# Designing an antibody Fv against the SMARCD1 SWIB/MDM2 domain

An exposed tryptophan marks a largely helical surface on the SWIB/MDM2 domain of human SMARCD1 (SWI/SNF-related matrix-associated actin-dependent regulator of chromatin subfamily D member 1). This domain is the target, and the binder is an antibody Fv. All structures and binding outcomes here are computed rather than measured.

Target: YQPPQFKLDPRLARLLGIHTQTRPVIIQALWQYIKTHKLQDPHEREFVICDKYLQQIFESQRMKFSEIPQRLHALLMP

Starting Fv: VH: EVTLKESGPALVKPTQTLTLTCTFSGFSLSTAGLAVGWIRQPPGKALEWLANINYNDNKYYNPSLKNRLTISKDTSKNQVVLTMTNMDPVDTATYYCARSDDLSIDVWGQGTMVTVSS VL: DIQMTQSPSSLSASVGDRVTITCLASEDVGIFLAWYQQKPGKAPKLLIYATEILKSGVPSRFSGSGSGTDYTLTISSLQPEDFATYYCQQFYDESLTFGGGTKVEIK

Computed backbone of the complex, before any changes:
């Protein structure tokens, strides 16, 4: 069994350096981006304070990391 | 205000088929990234994941029980149904319905106790 | 299938103690590990997802860490209401395996 792979929205692909991958790999890469750029809200650690790139991709200034699985639906093509 | 509630028989005889219904509110299973599933827990024992059904109708089963389990959904009724065949006394447990995404199970039902007794 | 081995199976500690619970995965599960708390007679509740992200409303004395195959739940200062059983669960593959649980008893 192989897990399904998805083609990423071009903006997200450029940000993460990934073009086609499984959902776990994509989610983990996004978390690594958030950690590396210190985008986690220090007072409410479930939240991400989006930088300008994440704001363009996810159309939000702030989001919960738990919302990312739902938000990825529009950014991934089977 | 997300809630899930399990319904079904409290008592099942060995070899019978168990049918459990999860009725939920506060969300739709048409929402991308969501799933509803079932977890059981025998008295005094560990949690055991049984099955999930995703918003896009993909179904996943615990490999050790796959031949006994069927999961389905009715999105218009906000219901998910689990069927488990050939029940045995070792299947006596509390059965939980729960909502999940790619990262966790974030909301659990209260559970329903199912006893399998000859 | 990914097996999750949780240790210890039980422990007893005093109020104020630092408590550490370990979960070992049979293969690399990345960030895809969640922790749950279950009190007697109640459904589990989510404490931590993505290894380290504390669910809103969960006290800050709870923390999670780990990577690869080794994961840790820590309670920095044990409180009387923390008497419960704790479970890990992997979300990396479709098997969604739980650990065997750790019962925490307060002296």
């Amino acid at each position: 069994y192989q897990p399904p792979q998805f083609k990423l929205d071009p903006r997200l692909a450029r940000l993460l350096g990934i073009h086609t991958q499984t959902r776990p790999v994509i989610i983990q890469a996004l978390w690594q981006y958030i950690k590396t750029h210190k985008l986690q809200d220090p007072h409410e650690r479930e939240f991400v304070i989006c930088d300008k790139y994440l704001q363009q991709i996810f159309e939000s200034q702030r989001m919960k990391f738990s919302e990312i699985p739902q938000r990825l639906h529009a950014l991934l093509m089977p | 205000e997300v809630t899930l509630k399990e319904s079904g028989p409290a008592l099942v005889k060995p070899t019978q088929t168990l049918t459990l219904t999860c009725t939920f509110s506060g969300f739709s299973l048409s929402t991308a990234g969501l799933a509803v599933g079932w977890i059981r827990q025998p008295p005094g024992k560990a949690l055991e994941w049984l099955a999930n059904i995703n918003y896009n109708d993909n179904k996943y089963y615990n490999p050790s029980l796959k031949n006994r389990l069927t999961i389905s959904k009715d999105t218009s009724k906000n219901q998910v149904v689990l069927t488990m065949t050939n029940m045995d006394p070792v299947d006596t447990a509390t059965y939980y319905c729960a909502r999940s995404d790619d990262l966790s199970i974030d909301v659990w039902g209260q559970g329903t106790m199912v006893t399998v007794s000859s | 299938d990914i097996q999750m081995t949780q240790s210890p199976s039980s422990l007893s500690a005093s109020v104020g103690d630092r408590v550490t619970i370990t979960c070992l995965a049979s293969e690399d599960v990345g960030i895809f590990l969640a922790w749950y708390q279950q009190k007697p007679g109640k459904a589990p509740k989510l404490l931590i997802y993505a290894t380290e992200i504390l669910k809103s409303g969960v006290p800050s004395r709870f923390s999670g860490s780990g990577s690869g195959t080794d994961y840790t739940l820590t309670i920095s200062s044990l409180q009387p209401e923390d008497f419960a059983t704790y479970y890990c669960q992997q979300f990396y593959d479709e098997s969604l395996t739980f650990g065997g649980g750790t019962k925490v008893e307060i002296k």

Numbering is sequential along each chain. Binder residues carry the prefix VH or VL, and unprefixed residues belong to the target.

Initially, VL I31 and VL I53 cover target W31 and F65, while VL F32 lies against P24, I27 and Q28. VH L103 spans F65 and P69. VL Y49 and VL S56 hydrogen-bond to E46, and salt bridges join VH D102 to R23 and VL E52 to K35. Each trial modifies the best design so far, called the reference.

## Trial 1: VL F32I/Y49W

The predicted effect of VL F32I/Y49W on binding is strongly detrimental. The substitutions remove the ring beside P24 and I27 and the hydroxyl that bonds to E46. The variant cannot be placed reliably on the target, so its contacts are unknown. The starting Fv remains the reference.

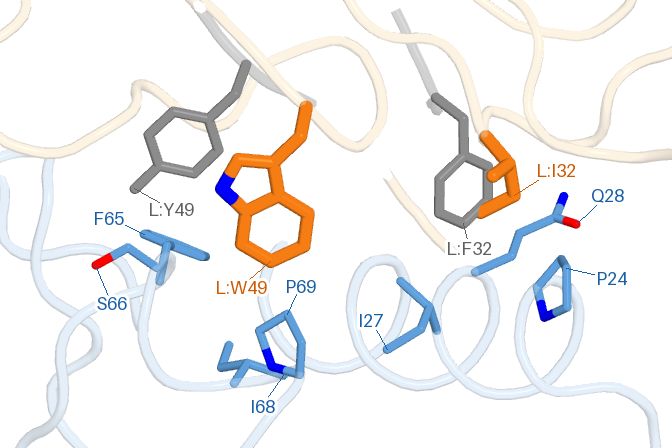
VL F32I/Y49W near P24, I27, F65 and S66, with old side chains gray, new ones orange and target residues blue. In every panel, a dashed line is a polar contact in that particular model; the description keeps to bonds found in a majority of the models.

## Trial 2: VL F32Y/E52W

The VL F32Y/E52W variant is predicted to bind worse. The Fv adopts another orientation: VL Y32 bonds to the H37 backbone, and VL W52 meets I49 and Q61. Tryptophan cannot replace glutamate's salt bridge to K35, which may encourage the move. Neither substitution is kept.

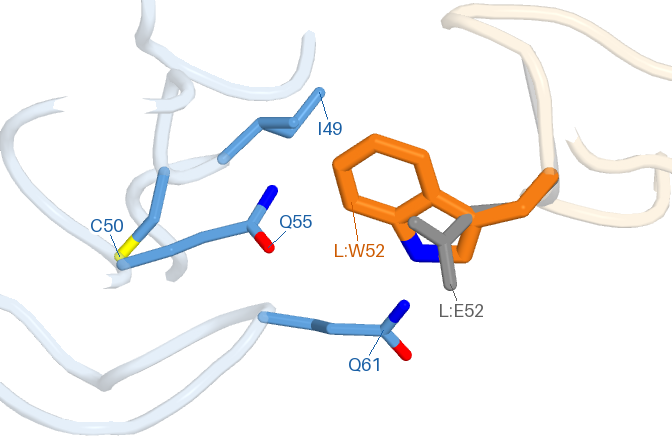
VL E52W near target I49 and Q61, with the old binder superimposed on the new pose.

## Trial 3: VH G33A/Y55F

Engineered into the reference, VH G33A/Y55F tightens predicted binding. Alanine rests against P69 and Q70, which glycine only grazes, and VH D101 also gains contact with P69. VH F55 stays against H73 without tyrosine's hydrogen bond. The added methyl may fill a small gap, although either substitution could be responsible. This variant becomes the reference.

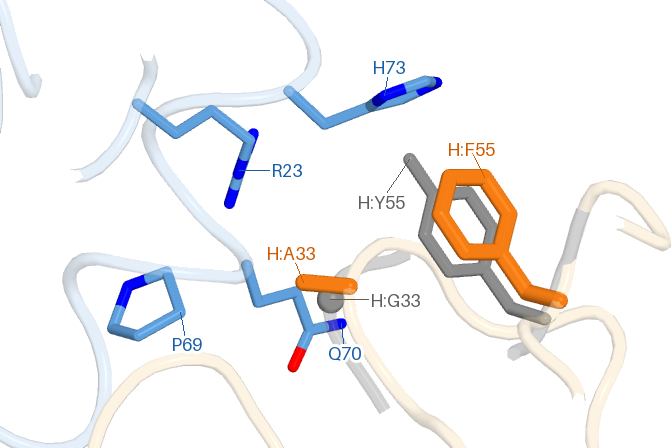
VH G33A/Y55F beside target P69, Q70 and H73.

## Trial 4: VL F32I/S56H

The computed binding outcome for VL F32I/S56H is a large loss, so the reference stands. Isoleucine still reaches P24 and I27, but histidine gives up serine's backbone and side-chain hydrogen bonds to E46. VL E52 also shifts from W31 and K35 toward Q40 and R45. Disruption of this polar network plausibly contributes.

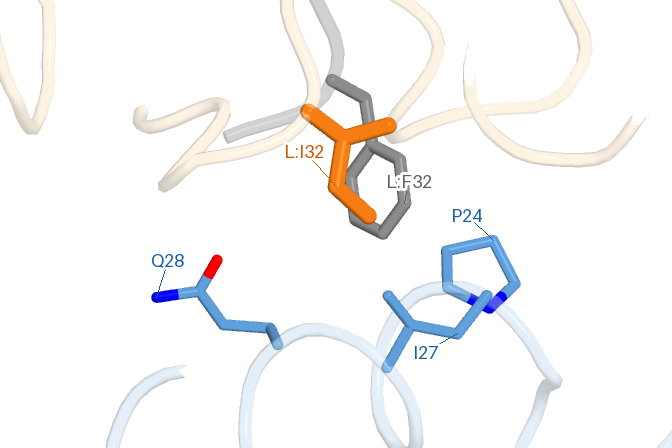
VL F32I beside target P24, I27 and Q28.

## Trial 5: VH A32P and VL T51A/E94D

In predicted binding, these substitutions make the Fv slightly superior to the reference. VH P32 keeps alanine's contact with H73 and may stiffen its loop. VL D94 hydrogen-bonds to Y1, where glutamate simply rests against it, and VL position 51 has no stable contact in either form. All are carried forward.

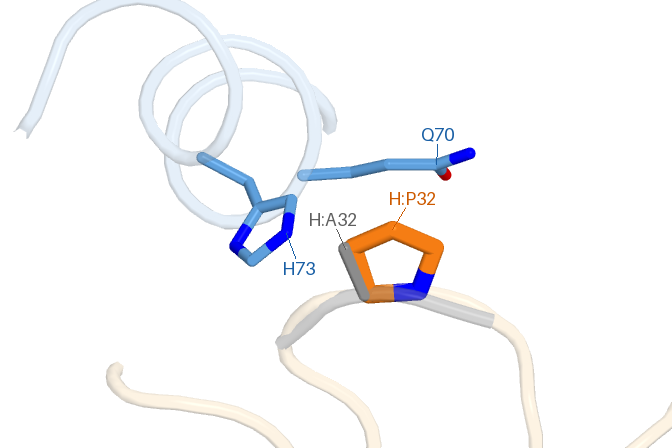
VH A32P beside target Q70 and H73.

## Trial 6: VL S56E/Y92V

The modelled effect of VL S56E/Y92V on binding is detrimental. VL E56 keeps the backbone bond to E46 and gains a salt bridge to K64, but brings its negative charge close to that of E46. Valine largely loses tyrosine's contact with P24. Repulsion and poorer packing may outweigh the new bridge, and the pair is dropped.

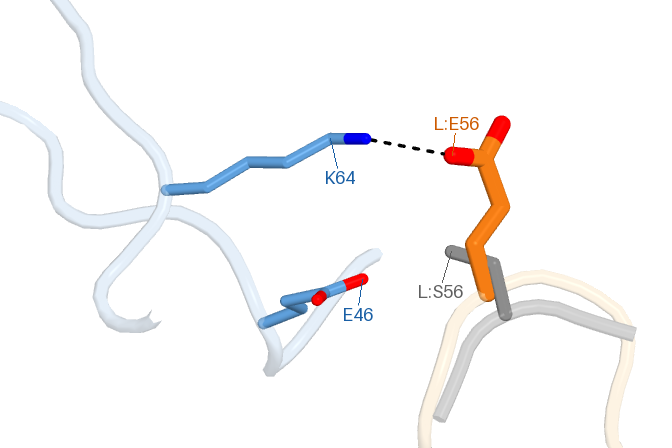
VL S56E with target E46 and K64.

## Trial 7: VH F55Y and VL K55E

This variant is expected to bind about as well as the reference, which is retained. VH Y55 restores the hydrogen bond to H73. Meanwhile, VL E55 loses lysine's marginal contact with E46, and VL Y49 releases E46 too, perhaps because the added acid disturbs it. Opposing effects may cancel.

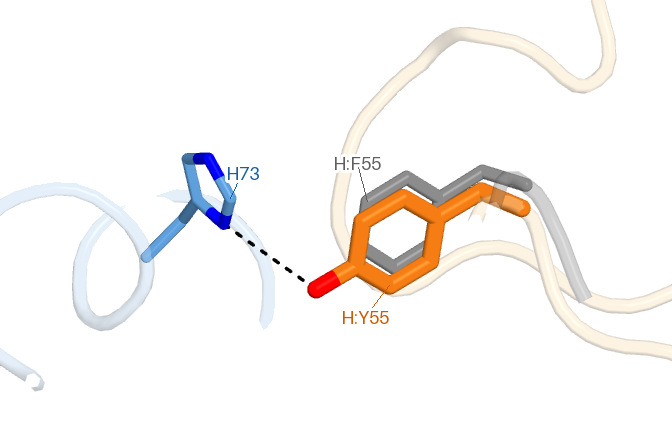
VH F55Y beside target H73.

## Trial 8: VH N54D/N56E and VL I53M/D93T

Introduced together, these substitutions roughly preserve predicted binding. VL M53 keeps isoleucine's contacts with W31 and E46 but misses F65, and VL S56 loses its backbone bond to E46. VH E56 only skims H73, and the other substituted residues make no lasting contact. The contacts do not explain why the losses are tolerated. The reference is unchanged.

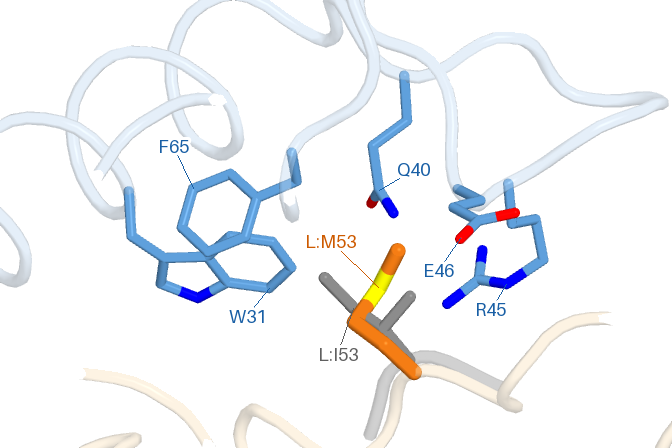
VL I53M among target W31, E46 and F65.

## Trial 9: VH P32A/A33G

Against the reference, the predicted binding outcome for VH P32A/A33G is a loss. VH A32 still meets H73, but glycine retreats from P69, and VL I31 loses its packing against Q28. Both reversions permit more backbone motion, so a looser, less filled interface is a reasonable interpretation. Proline and alanine stay.

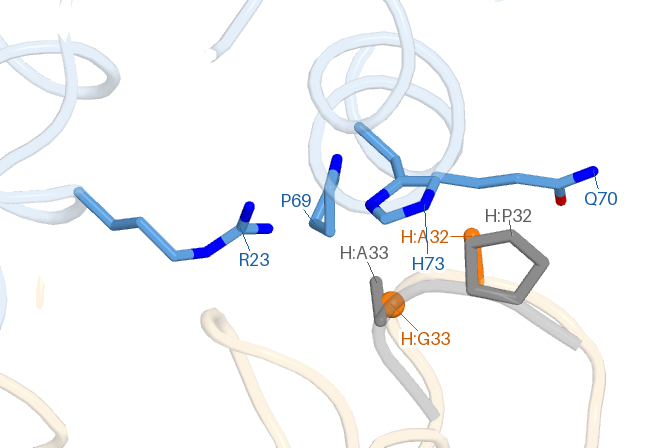
VH P32A/A33G beside target P69, Q70 and H73.

## Trial 10: VH Y60F/I105F and VL I53M/K55E

In modelled binding, this combination is inferior to the reference and is discarded. VL M53 and VL E55 both lose touch with E46. VH F60 remains marginal at Y1, and VH F105 does not engage the target. Nearby, however, VH L103 trades F65 for W31, VH D101 leaves P69 and VH D102 leaves I27. The bulkier VH F105 may be reshaping this loop.

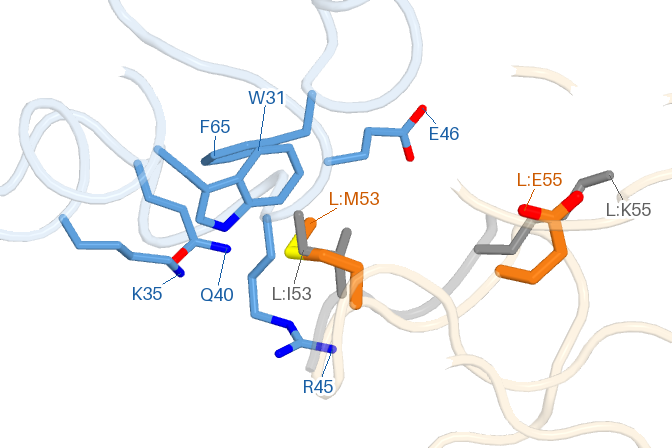
VL I53M/K55E near target W31, E46 and F65.

## Trial 11: VH N56E/Y60F/S100G and VL F91L

The computed effect of these substitutions on binding is slightly favorable. VH E56 now brushes H73, while VH F60 grazes Y1 as tyrosine does. VH position 100 and VL position 91 make no stable contact before or after, and VL D94 loses its bond to Y1. These contacts leave the gain unexplained. The variant becomes the reference.

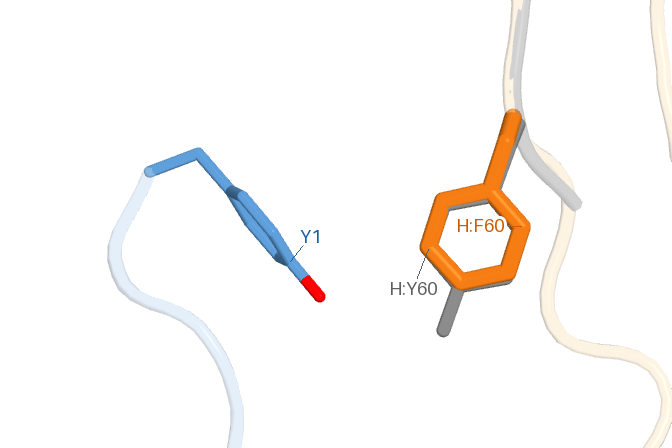
VH Y60F near target Y1.

## Trial 12: VH P32A/F60Y/G100S and VL D94E

The variant with these reversions is predicted to bind about equally well. VH A32 keeps H73 but loses Q70, which VH A33 picks up. The longer VL E94 reaches Y1, and the other reversions scarcely alter contacts. Proline thus seems dispensable here, hinting that VH A33G matters more in trial 9. The reference stands.

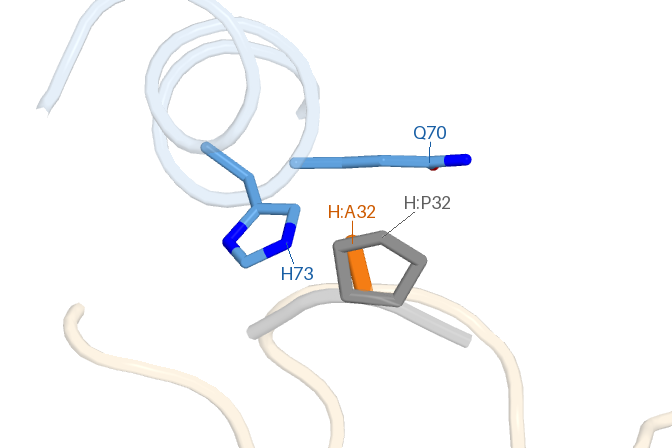
VH P32A beside target Q70 and H73.

## Trial 13: VH T31K/P32L/L103M and VL Y49H

Built into the reference, this set greatly loosens predicted binding. VH K31 exchanges contact with Q70 for a backbone bond to H73, while VH L32 leaves H73 and only skims Q70. VH M103 loses F65, as does VL I31. VL H49 no longer holds E46, probably because histidine lacks tyrosine's reach. Both nonpolar and polar anchors suffer, and the set is rejected.

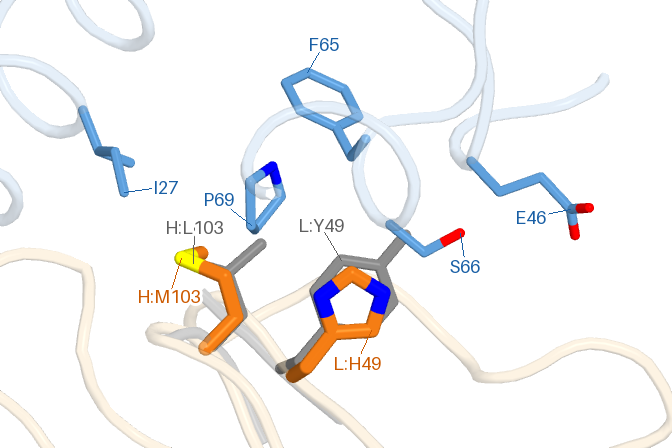
VL Y49H and VH L103M around target E46, F65 and P69.

## Trial 14: VH L103I and VL Y49W/D94F

The expected binding outcome for this combination is a large loss. VH I103, branched nearer the backbone than leucine, retains P69 but loses F65. VL W49 covers F65 and S66 but has no hydroxyl for E46. VL I31 also leaves F65, and VL E52 leaves W31. New packing of VL F94 against Y1 apparently cannot compensate, so nothing is kept.

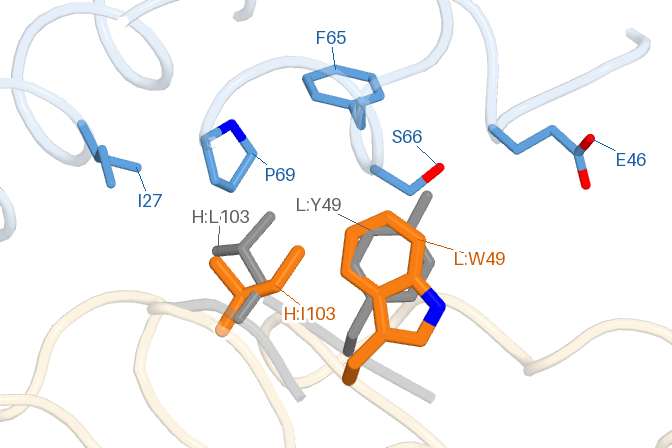
VL Y49W and VH L103I around target E46, F65 and P69.

## Trial 15: VH A33S/L103F and VL F32N/E52D

These substitutions make the Fv far inferior to the reference in predicted binding. VH F103 reaches I27, S66 and P69 but misses F65, and the small, polar VL N32 hardly covers the nonpolar P24 and I27. VL D52 keeps salt bridges to K35 and R45 but loses W31, while VL Y49 releases E46. VH S33 adds contact with Q70, seemingly too little to offset these losses. The reference is retained.

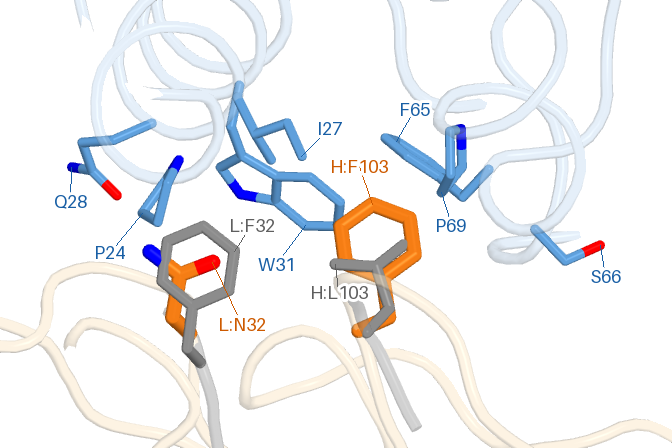
VH L103F and VL F32N near target P24, I27, F65 and P69.

## Trial 16: VH S104A and VL I53F/K55E/D94P

The predicted effect of this set on binding is detrimental. VL F53 retains isoleucine's partners, VL P94 settles against Y1, and VH position 104 stays clear of the target. However, VL Y49 loses E46 and VL E52 loses W31. Crowding by the larger ring, or repulsion between VL E55 and E46, could contribute. The set is not adopted.

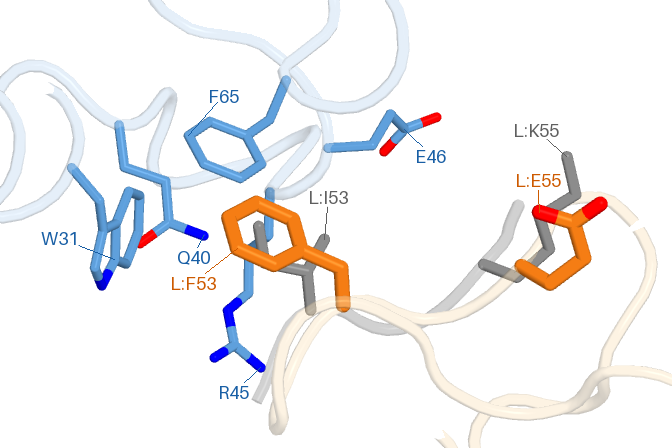
VL I53F/K55E near target W31, E46 and F65.

## The design carrying VH A32P/G33A/Y55F/N56E/Y60F/S100G and VL T51A/F91L/E94D

The best design is the reference established in trial 11. It has a confidently modelled interface and is predicted to bind far better than the starting Fv.

Final Fv: VH: EVTLKESGPALVKPTQTLTLTCTFSGFSLSTPALAVGWIRQPPGKALEWLANINFEDNKFYNPSLKNRLTISKDTSKNQVVLTMTNMDPVDTATYYCARGDDLSIDVWGQGTMVTVSS VL: DIQMTQSPSSLSASVGDRVTITCLASEDVGIFLAWYQQKPGKAPKLLIYAAEILKSGVPSRFSGSGSGTDYTLTISSLQPEDFATYYCQQLYDDSLTFGGGTKVEIK

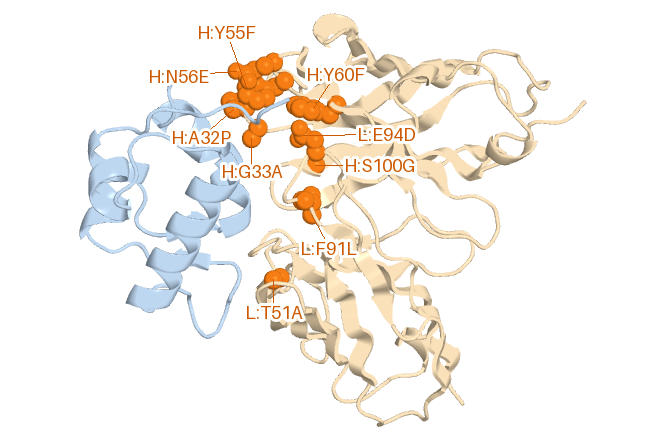
The final complex, with the target pale blue, the binder pale orange and side chains that differ from the start as orange spheres.

## What this target wants from a binder

Because substitutions are tested in groups, preferences at single positions are inferences. The predictions favor aliphatic side chains over W31, F65 and P69, supplied by VL I31, VL I53 and VH L103, and aromatic ones near P24, supplied by VL F32 and VL Y92. Every variant replacing VL F32 or VH L103 fares worse, even with another hydrophobic residue.

Around this center, they favor neutral hydrogen-bond donors for E46, namely VL Y49 and VL S56, and acids facing the basic residues: VH D102 for R23, and VL E52 for K35 and R45. Along the helix from P69 to H73, they favor the compact VH P32 and VH A33, with an aromatic ring at VH position 55.

The predictions argue against replacing VL Y49, adding negative charge near E46, or trading coverage of F65 for peripheral contacts with Y1.